The target is a DUF2344 domain-containing protein from the Terrabacteria group.

Target sequence: MNLNKSMILLNFAHPLTTEQLRHIEALLGQPIDRVIEIPSQVDPQQPLAPQVVAMADAAGLTSQQWQTESILINLPSLNYSAALLLAELHGRCGYFPSCIRLRPVKDALPPRFEVAEVLNLQAVRDAARQRRG

Starting nanobody, numbered sequentially along the chain: DVQLVESGGGLVQAGGSLRLSCAASGFTFSLVQMYWGRQAPGKGREWVSDIDEDGDDTYYASSVKGRFTISRDNAKNTLYLQMNNLKPEDTALYYCVKRSFDELGRRKDVWGQGTQVTVSS

Computed backbone of the complex, before any changes:
């Protein structure tokens, strides 16, 4: 394992199963060195942005770690929280960390979710910038 | 072939100033986020400051904020770091860095060879 190339998964959703984590590692072609579980429950009667800042703070990463670590995100399920979190994390990192996409396993009994892909958000942003006229 | 060539380092007294330059080639400079890193003797690499593609958004490590200014000239493919009020703890090899990603969004940054800054008391 490369001591200076850690992969940190920030999980703002339900804990991932061992099988799901193994699928992520297979997609990455490397192990996940740390999984940080971050509660994403919010009070909908209060402004969301400060609560999302608190979620990001709860990751416990230093400014140096935000700038240097390889970070993968499992986004919170509330769409407004996810949108705000992406803006907040871009501010901290200077780029968009990638996130995972889960999907239902077809015909699974009992119903379960599998890891479908890693969404390269930075590539999406870069492509859109290249299309500016 | 990506090339990043730093210059402008040297020996300076505490309280002095230096301006570092980085000549970039082998990629479309204006489409790439850039930063400065440094490595002090016996320590790991440290992020110092970064700048977005347009030069509009700049960020600084707390240890240099208010003293260092990052800038870029996209017409000249050049990244700059103005370092004022230098301190002995700023002594380090300073690197120009191209922020890069693979197809999965993993960091694949490219580092230059560095320019030495030595601040004497």
């Amino acid at each position: 394992m490369n001591l200076n190339k850690s992969m940190i998964l920030l999980n703002f959703a339900h804990p991932l199963t061992t099988e799901q984590l193994r699928h992520i590692e297979a997609l990455l072609g490397q192990p996940i060195d740390r999984v940080i579980e971050i509660p994403s429950q919010v009070d909908p009667q209060q402004p969301l942005a400060p609560q999302v800042v608190a979620m990001a703070d709860a990751a416990g990463l230093t400014s140096q770690q935000w700038q240097t670590e390889s970070i993968l995100i499992n986004l919170p399920s509330l769409n407004y929280s996810a949108a705000l979190l992406l803006a907040e994390l871009h501010g901290r990192c200077g780029y968009f960390p990638s996130c995972i996409r889960l999907r239902p396993v077809k015909d699974a009994l009992p119903p379960r979710f599998e890891v479908a892909e890693v969404l390269n958000l930075q590539a999406v942003r870069d492509a859109a910038r290249q299309r500016r006229g | 072939d990506v090339q990043l060539v730093e210059s402008g380092g040297g020996l300076v007294q505490a309280g002095g100033s230096l301006r570092l330059s980085c000549a970039a080639s082998g990629f479309t400079f204006s489409l790439v986020q850039m930063y400065w890193g440094r490595q002090a003797p016996g320590k790991g690499r440290e992020w110092v400051s970064d700048i977005d593609e347009d030069g509009d958004d700049t960020y600084y490590a707390s240890s240099v904020k208010g003293r260092f200014t990052i800038s870029r000239d996209n017409a000249k493919n050049t990244l700059y770091l103005q370092m004022n009020n230098l301190k002995p703890e700023d002594t380090a090899l300073y690197y120009c860095v191209k922020r890069s990603f693979d197809e999965l969004g993993r960091r694949k940054d490219v580092w230059g060879q560095g320019t030495q800054v030595t601040v004497s008391s």

All structures and binding effects here are computed predictions, with no experimental measurements behind them.

What does F101->Q do in the nanobody's CDR3 loop? It is predicted to impair binding. The phenylalanine rests against the target's Y95 and Q122, whereas the glutamine mutant cannot be placed reliably. A flexible, polar side chain is probably a poor substitute for that flat ring.

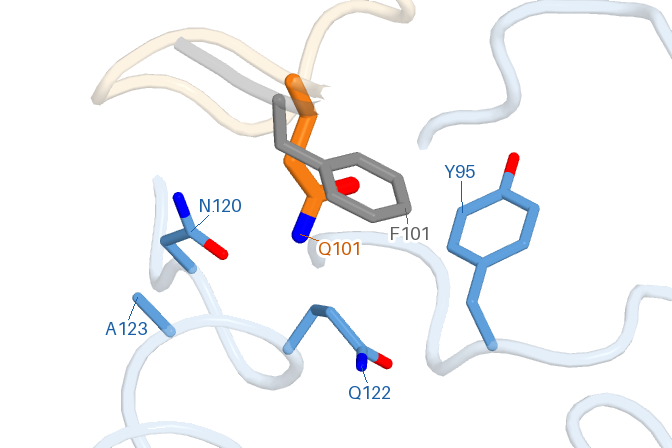
F101->Q, with the old side chain in gray, the new one in orange, and target residues including Y95 and Q122 in blue. The close-ups each come from a single predicted structure, whose polar contacts are dashed; a bond that most other predictions lack is treated as absent in the text.

How does R99->K, also in CDR3, fare? Predicted binding is essentially unchanged. Arginine hydrogen-bonds to target Q67 and lies against Y95, while lysine only grazes C93 and G94. The contacts don't explain why this costs so little, and the working design keeps arginine.

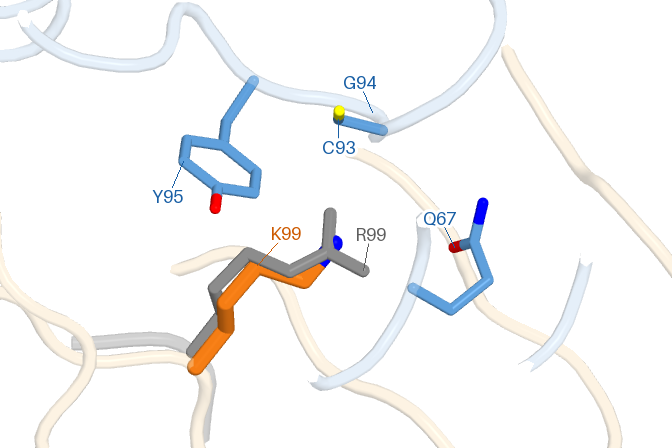
R99->K beside target Q67, C93, G94 and Y95.

What about R107->G, farther along the loop? This mutation is expected to hurt. It removes a side chain that hydrogen-bonds to the backbone of target Q67 and leans on Y95, and no dependable binding pose emerges. Glycine may also loosen the loop.

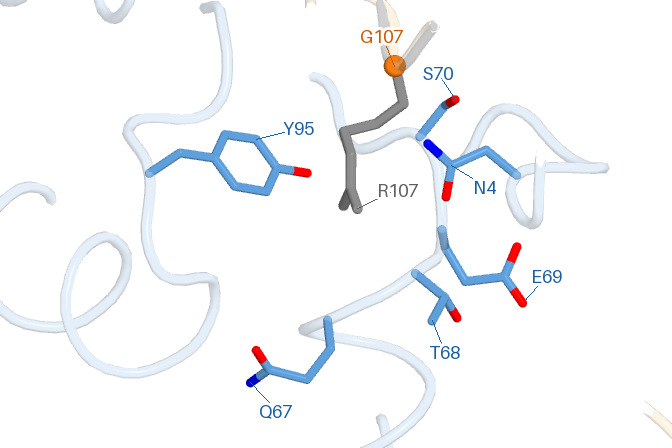
R107->G near target Q67, T68, S70 and Y95.

Does E53->S in CDR2 make a difference? Predicted binding is reduced. Glutamate forms a salt bridge with target R125 and touches R129, though it also sits near the negatively charged D126. With serine the pose is uncertain, suggesting that the attraction outweighs the repulsion.

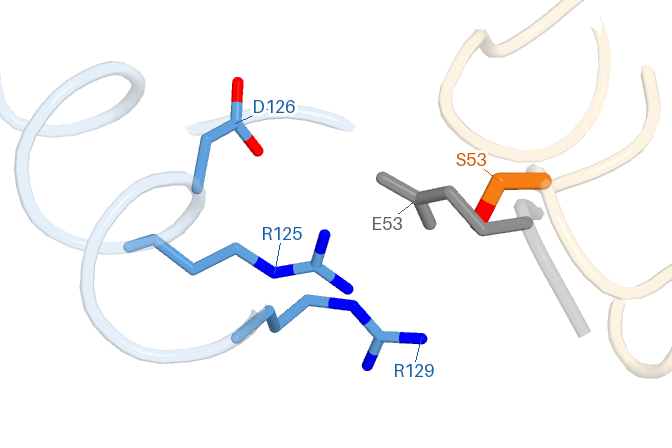
E53->S with target R125, D126 and R129.

What happens with D50->F, also in CDR2? It is predicted to improve binding. Aspartate hardly reaches target Q67, but phenylalanine settles against G94, and the binder's R107 gains a backbone hydrogen bond to target S70. Glycine leaves its backbone exposed, which plausibly gives the ring a surface to cover. This mutant becomes the working design.

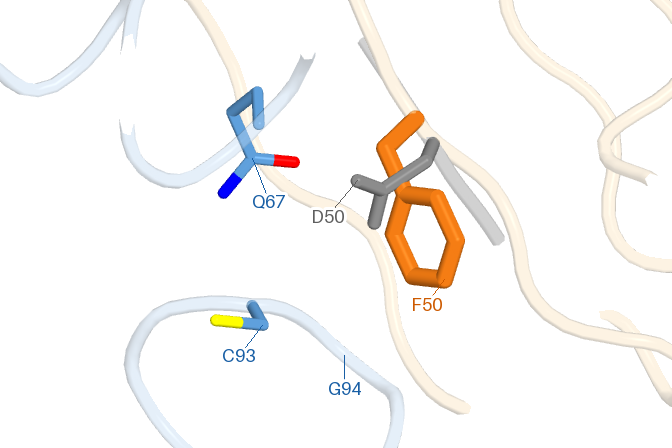
D50->F next to target Q67, C93 and G94.

How does the design respond to D102->S in CDR3? Predicted binding drops sharply. D102 hydrogen-bonds to target N120 through its backbone, and the mutant has no reliable pose. Serine has the same backbone atoms, so that contact doesn't explain the loss. The aspartate may help shape the loop.

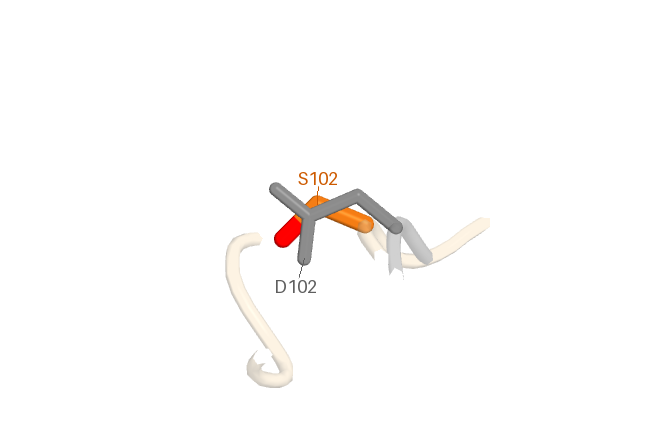
D102->S, with no target residue close enough to draw.

And E103->Y, next door? Predicted binding stays about the same. Both residues make a backbone hydrogen bond to target N120, so the side chain seems to matter little here. The working design retains glutamate.

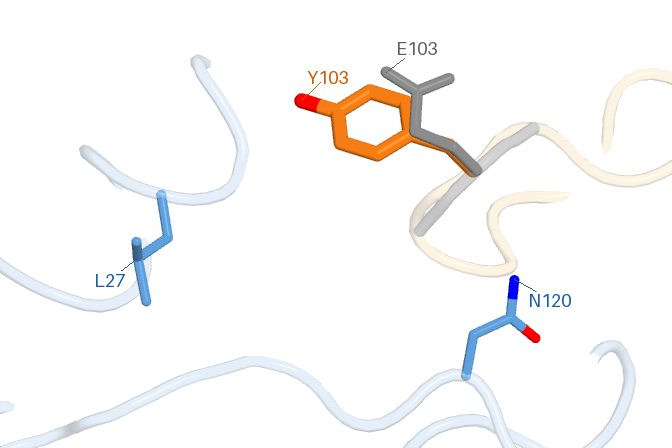
E103->Y near target L27 and N120.

What comes of R107->Y? It is expected to hurt badly. Arginine hydrogen-bonds with target Q67 and S70 and nestles against S70 and Y95, while the mutant finds no convincing placement. A rigid ring probably cannot follow the path of the long, flexible arginine.

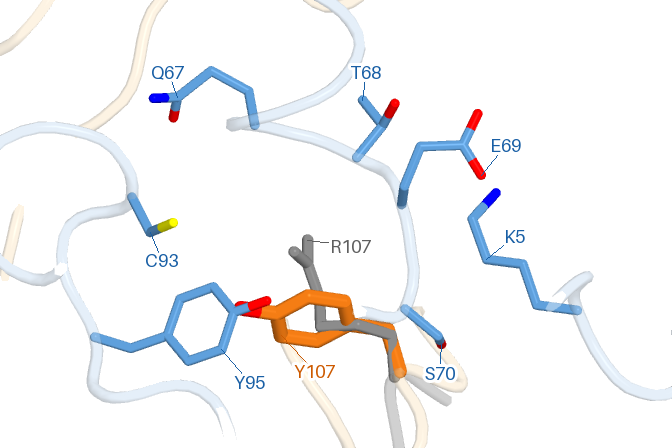
R107->Y laid onto the earlier design's pose, near target Q67, S70 and Y95.

Does K108->Y in CDR3 matter? It leaves predicted binding roughly unchanged. Lysine has no lasting contact with the target, and tyrosine only brushes its N2, suggesting a peripheral position. The binder's framework residue W47 picks up a hydrogen bond to target Q67 without evident benefit, and the mutation is not kept.

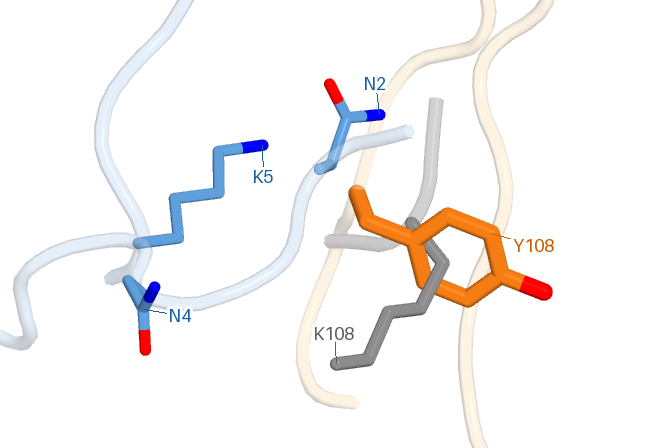
K108->Y alongside target N2, N4 and K5.

What is the effect of D102->L? It is predicted to impair binding severely. As with serine, a pose with a backbone hydrogen bond to target N120 gives way to an uncertain one. That both a small polar residue and a hydrophobic one fare poorly supports a structural role for aspartate.

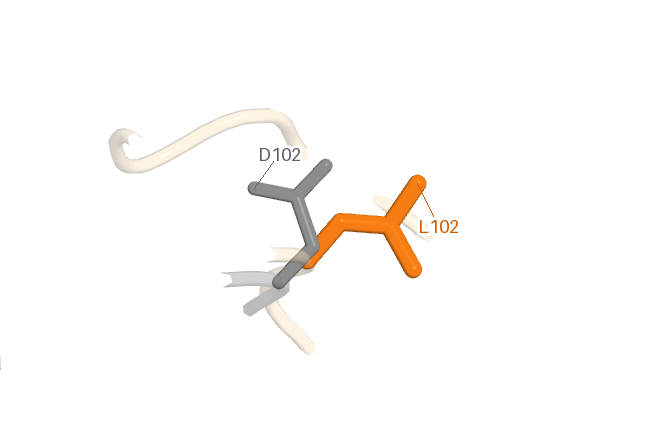
D102->L, with no target residue within drawing range.

Where does F101->N leave the design? Predicted binding is reduced. Asparagine keeps only a glancing contact with target Y95 and loses the one with Q122. Together with the glutamine result, this suggests that a polar amide cannot replace the ring's broad contact.

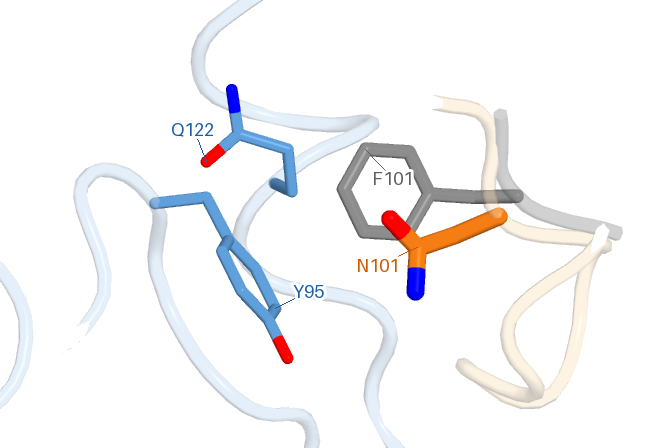
F101->N beside target Y95 and Q122.

How about R106->L in CDR3? Predicted binding is greatly improved. Arginine lies against target M7 and L28 and hydrogen-bonds to Q30 and the L28 backbone. Leucine gives up those bonds but stays against M7 and L28, while the binder's L104 gains contact with target V118. This greasy patch likely prefers a hydrophobic partner, since pulling a charge away from water can cost more than its hydrogen bonds repay. The mutation joins D50->F in the working design.

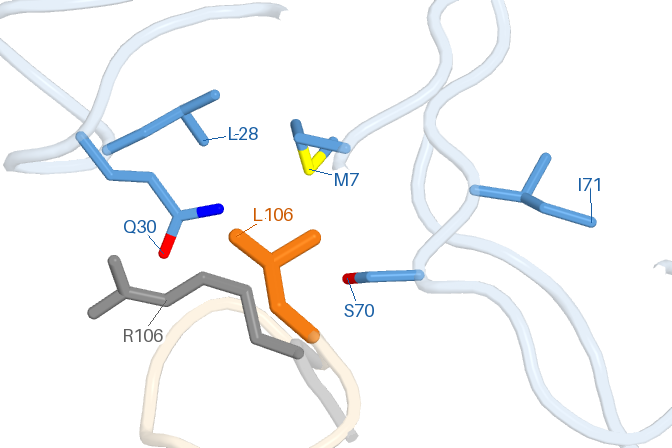
R106->L among target M7, L28, Q30, S70 and I71.

What follows from G105->R, one residue earlier? It is expected to hurt a great deal. Glycine sits just within reach of target S98 and N120, and with arginine the complex cannot be modelled with confidence. There may be too little room, or the loop may need a bend that glycine adopts most easily.

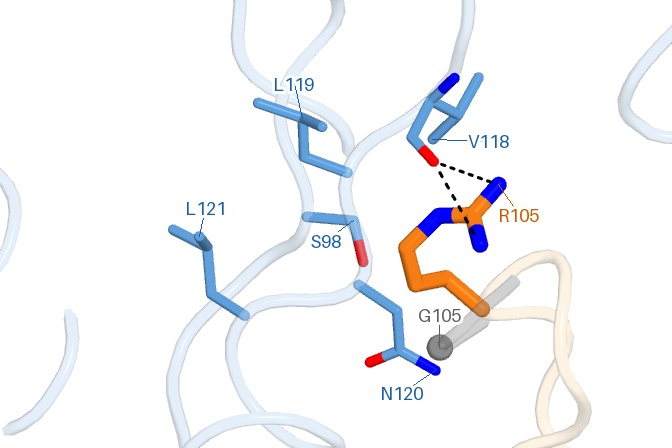
G105->R near target S98, V118 and N120.

How does R107->I compare? It is predicted to impair binding. Isoleucine still meets target T68 and Y95 but loses the S70 contact and the hydrogen bond to the Q67 backbone. The binder's R99 also loses hydrogen bonds to target Q67 and C93, along with its Y95 contact, so the two arginines may support each other.

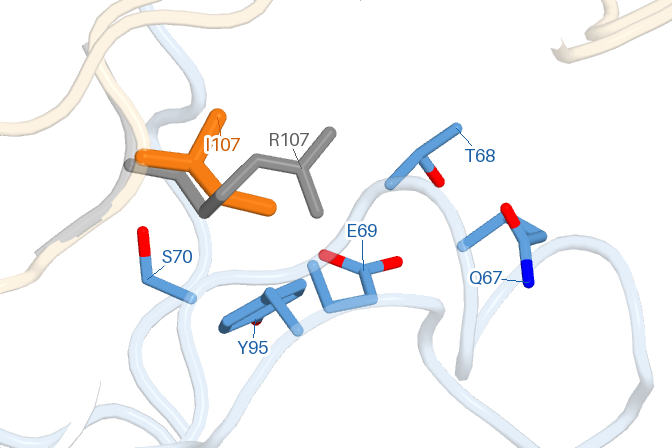
R107->I with target Q67, T68, S70 and Y95.

What does adding a hydroxyl with F101->Y do? Predicted binding falls steeply. The ring still contacts target Y95 and Q122, although the binder's R99 no longer rests on Y95. The hydroxyl may be awkward to accommodate, but the contacts don't fully explain so large an effect.

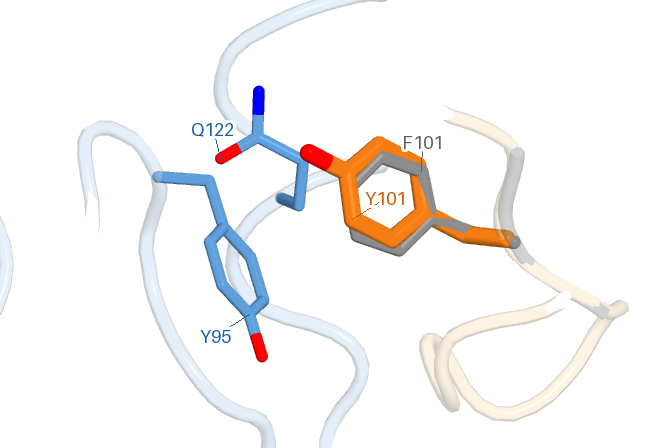
F101->Y next to target Y95 and Q122.

What if F50->D restores the starting residue? The reversal is expected to hurt. The ring's contact with target G94 gives way to a faint one with Q67, and the binder's R99 loses its hydrogen bond to the Q67 backbone. Phenylalanine thus appears to remain useful with leucine at binder position 106.

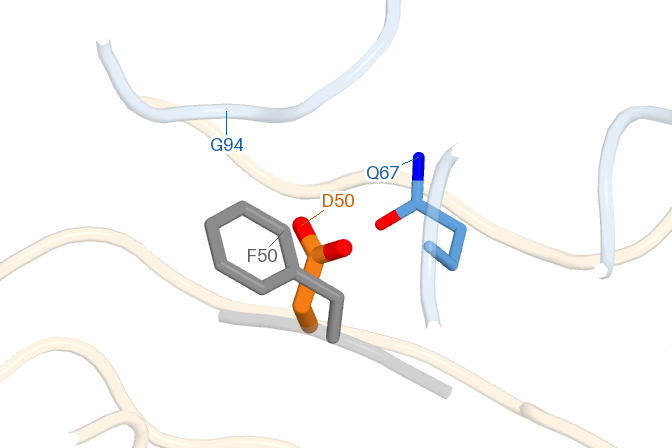
F50->D near target Q67 and G94.

And F50->Y at the same spot? Predicted binding is about level. Tyrosine hydrogen-bonds to the backbone of target G94, the residue that phenylalanine rests on. It looks like an even trade, and phenylalanine stays.

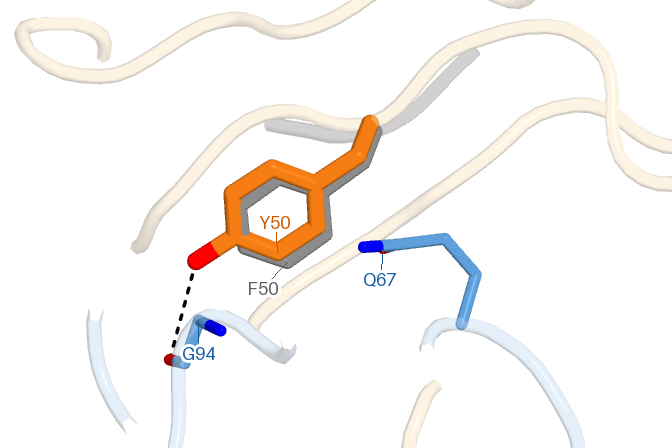
F50->Y beside target Q67 and G94.

How does G105->S turn out? It is predicted to impair binding heavily. Glycine's light contacts with target S98 and N120 give way to an unreliable pose, just as with arginine. Since even a small side chain is poorly tolerated, a very tight fit or a glycine-specific backbone shape seems likely.

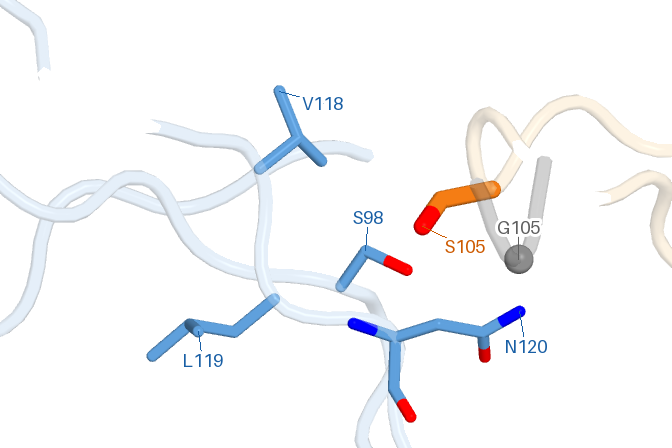
G105->S with target S98, V118, L119 and N120.

The best design overall is D50->F + R106->L. Its predicted binding is greatly improved over the start, and its modelled interface is moderately confident.

Final sequence: DVQLVESGGGLVQAGGSLRLSCAASGFTFSLVQMYWGRQAPGKGREWVSFIDEDGDDTYYASSVKGRFTISRDNAKNTLYLQMNNLKPEDTALYYCVKRSFDELGLRKDVWGQGTQVTVSS

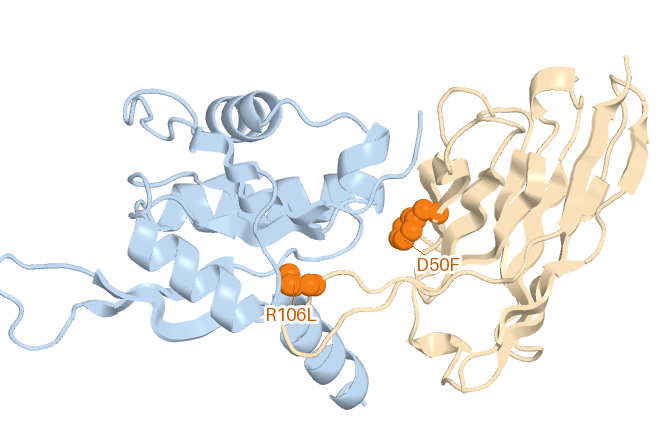
The final complex, with the target in pale blue, the binder in pale orange, and the side chains from D50->F + R106->L as orange spheres.

So what does this target want from a binder? The predictions favor hydrophobic and aromatic contacts: leucine at binder position 106 against target M7 and L28, phenylalanine at 101 against target Y95 and Q122, and phenylalanine or tyrosine at 50 by target G94. They favor charged residues that have suitable partners, with the binder's E53 facing target R125 and its R107 reaching the backbone of target Q67. The binder's Q33, W47, D54 and L104 also make contacts, though no mutant tests them.

The predictions also favor keeping the binder's D102 and G105, probably for the shape of CDR3, while positions 99, 103 and 108 each tolerate the one substitution tried. The changes to avoid are amides or tyrosine at 101, serine or leucine at 102, a side chain at 105, aspartate at 50, and giving up E53 or R107.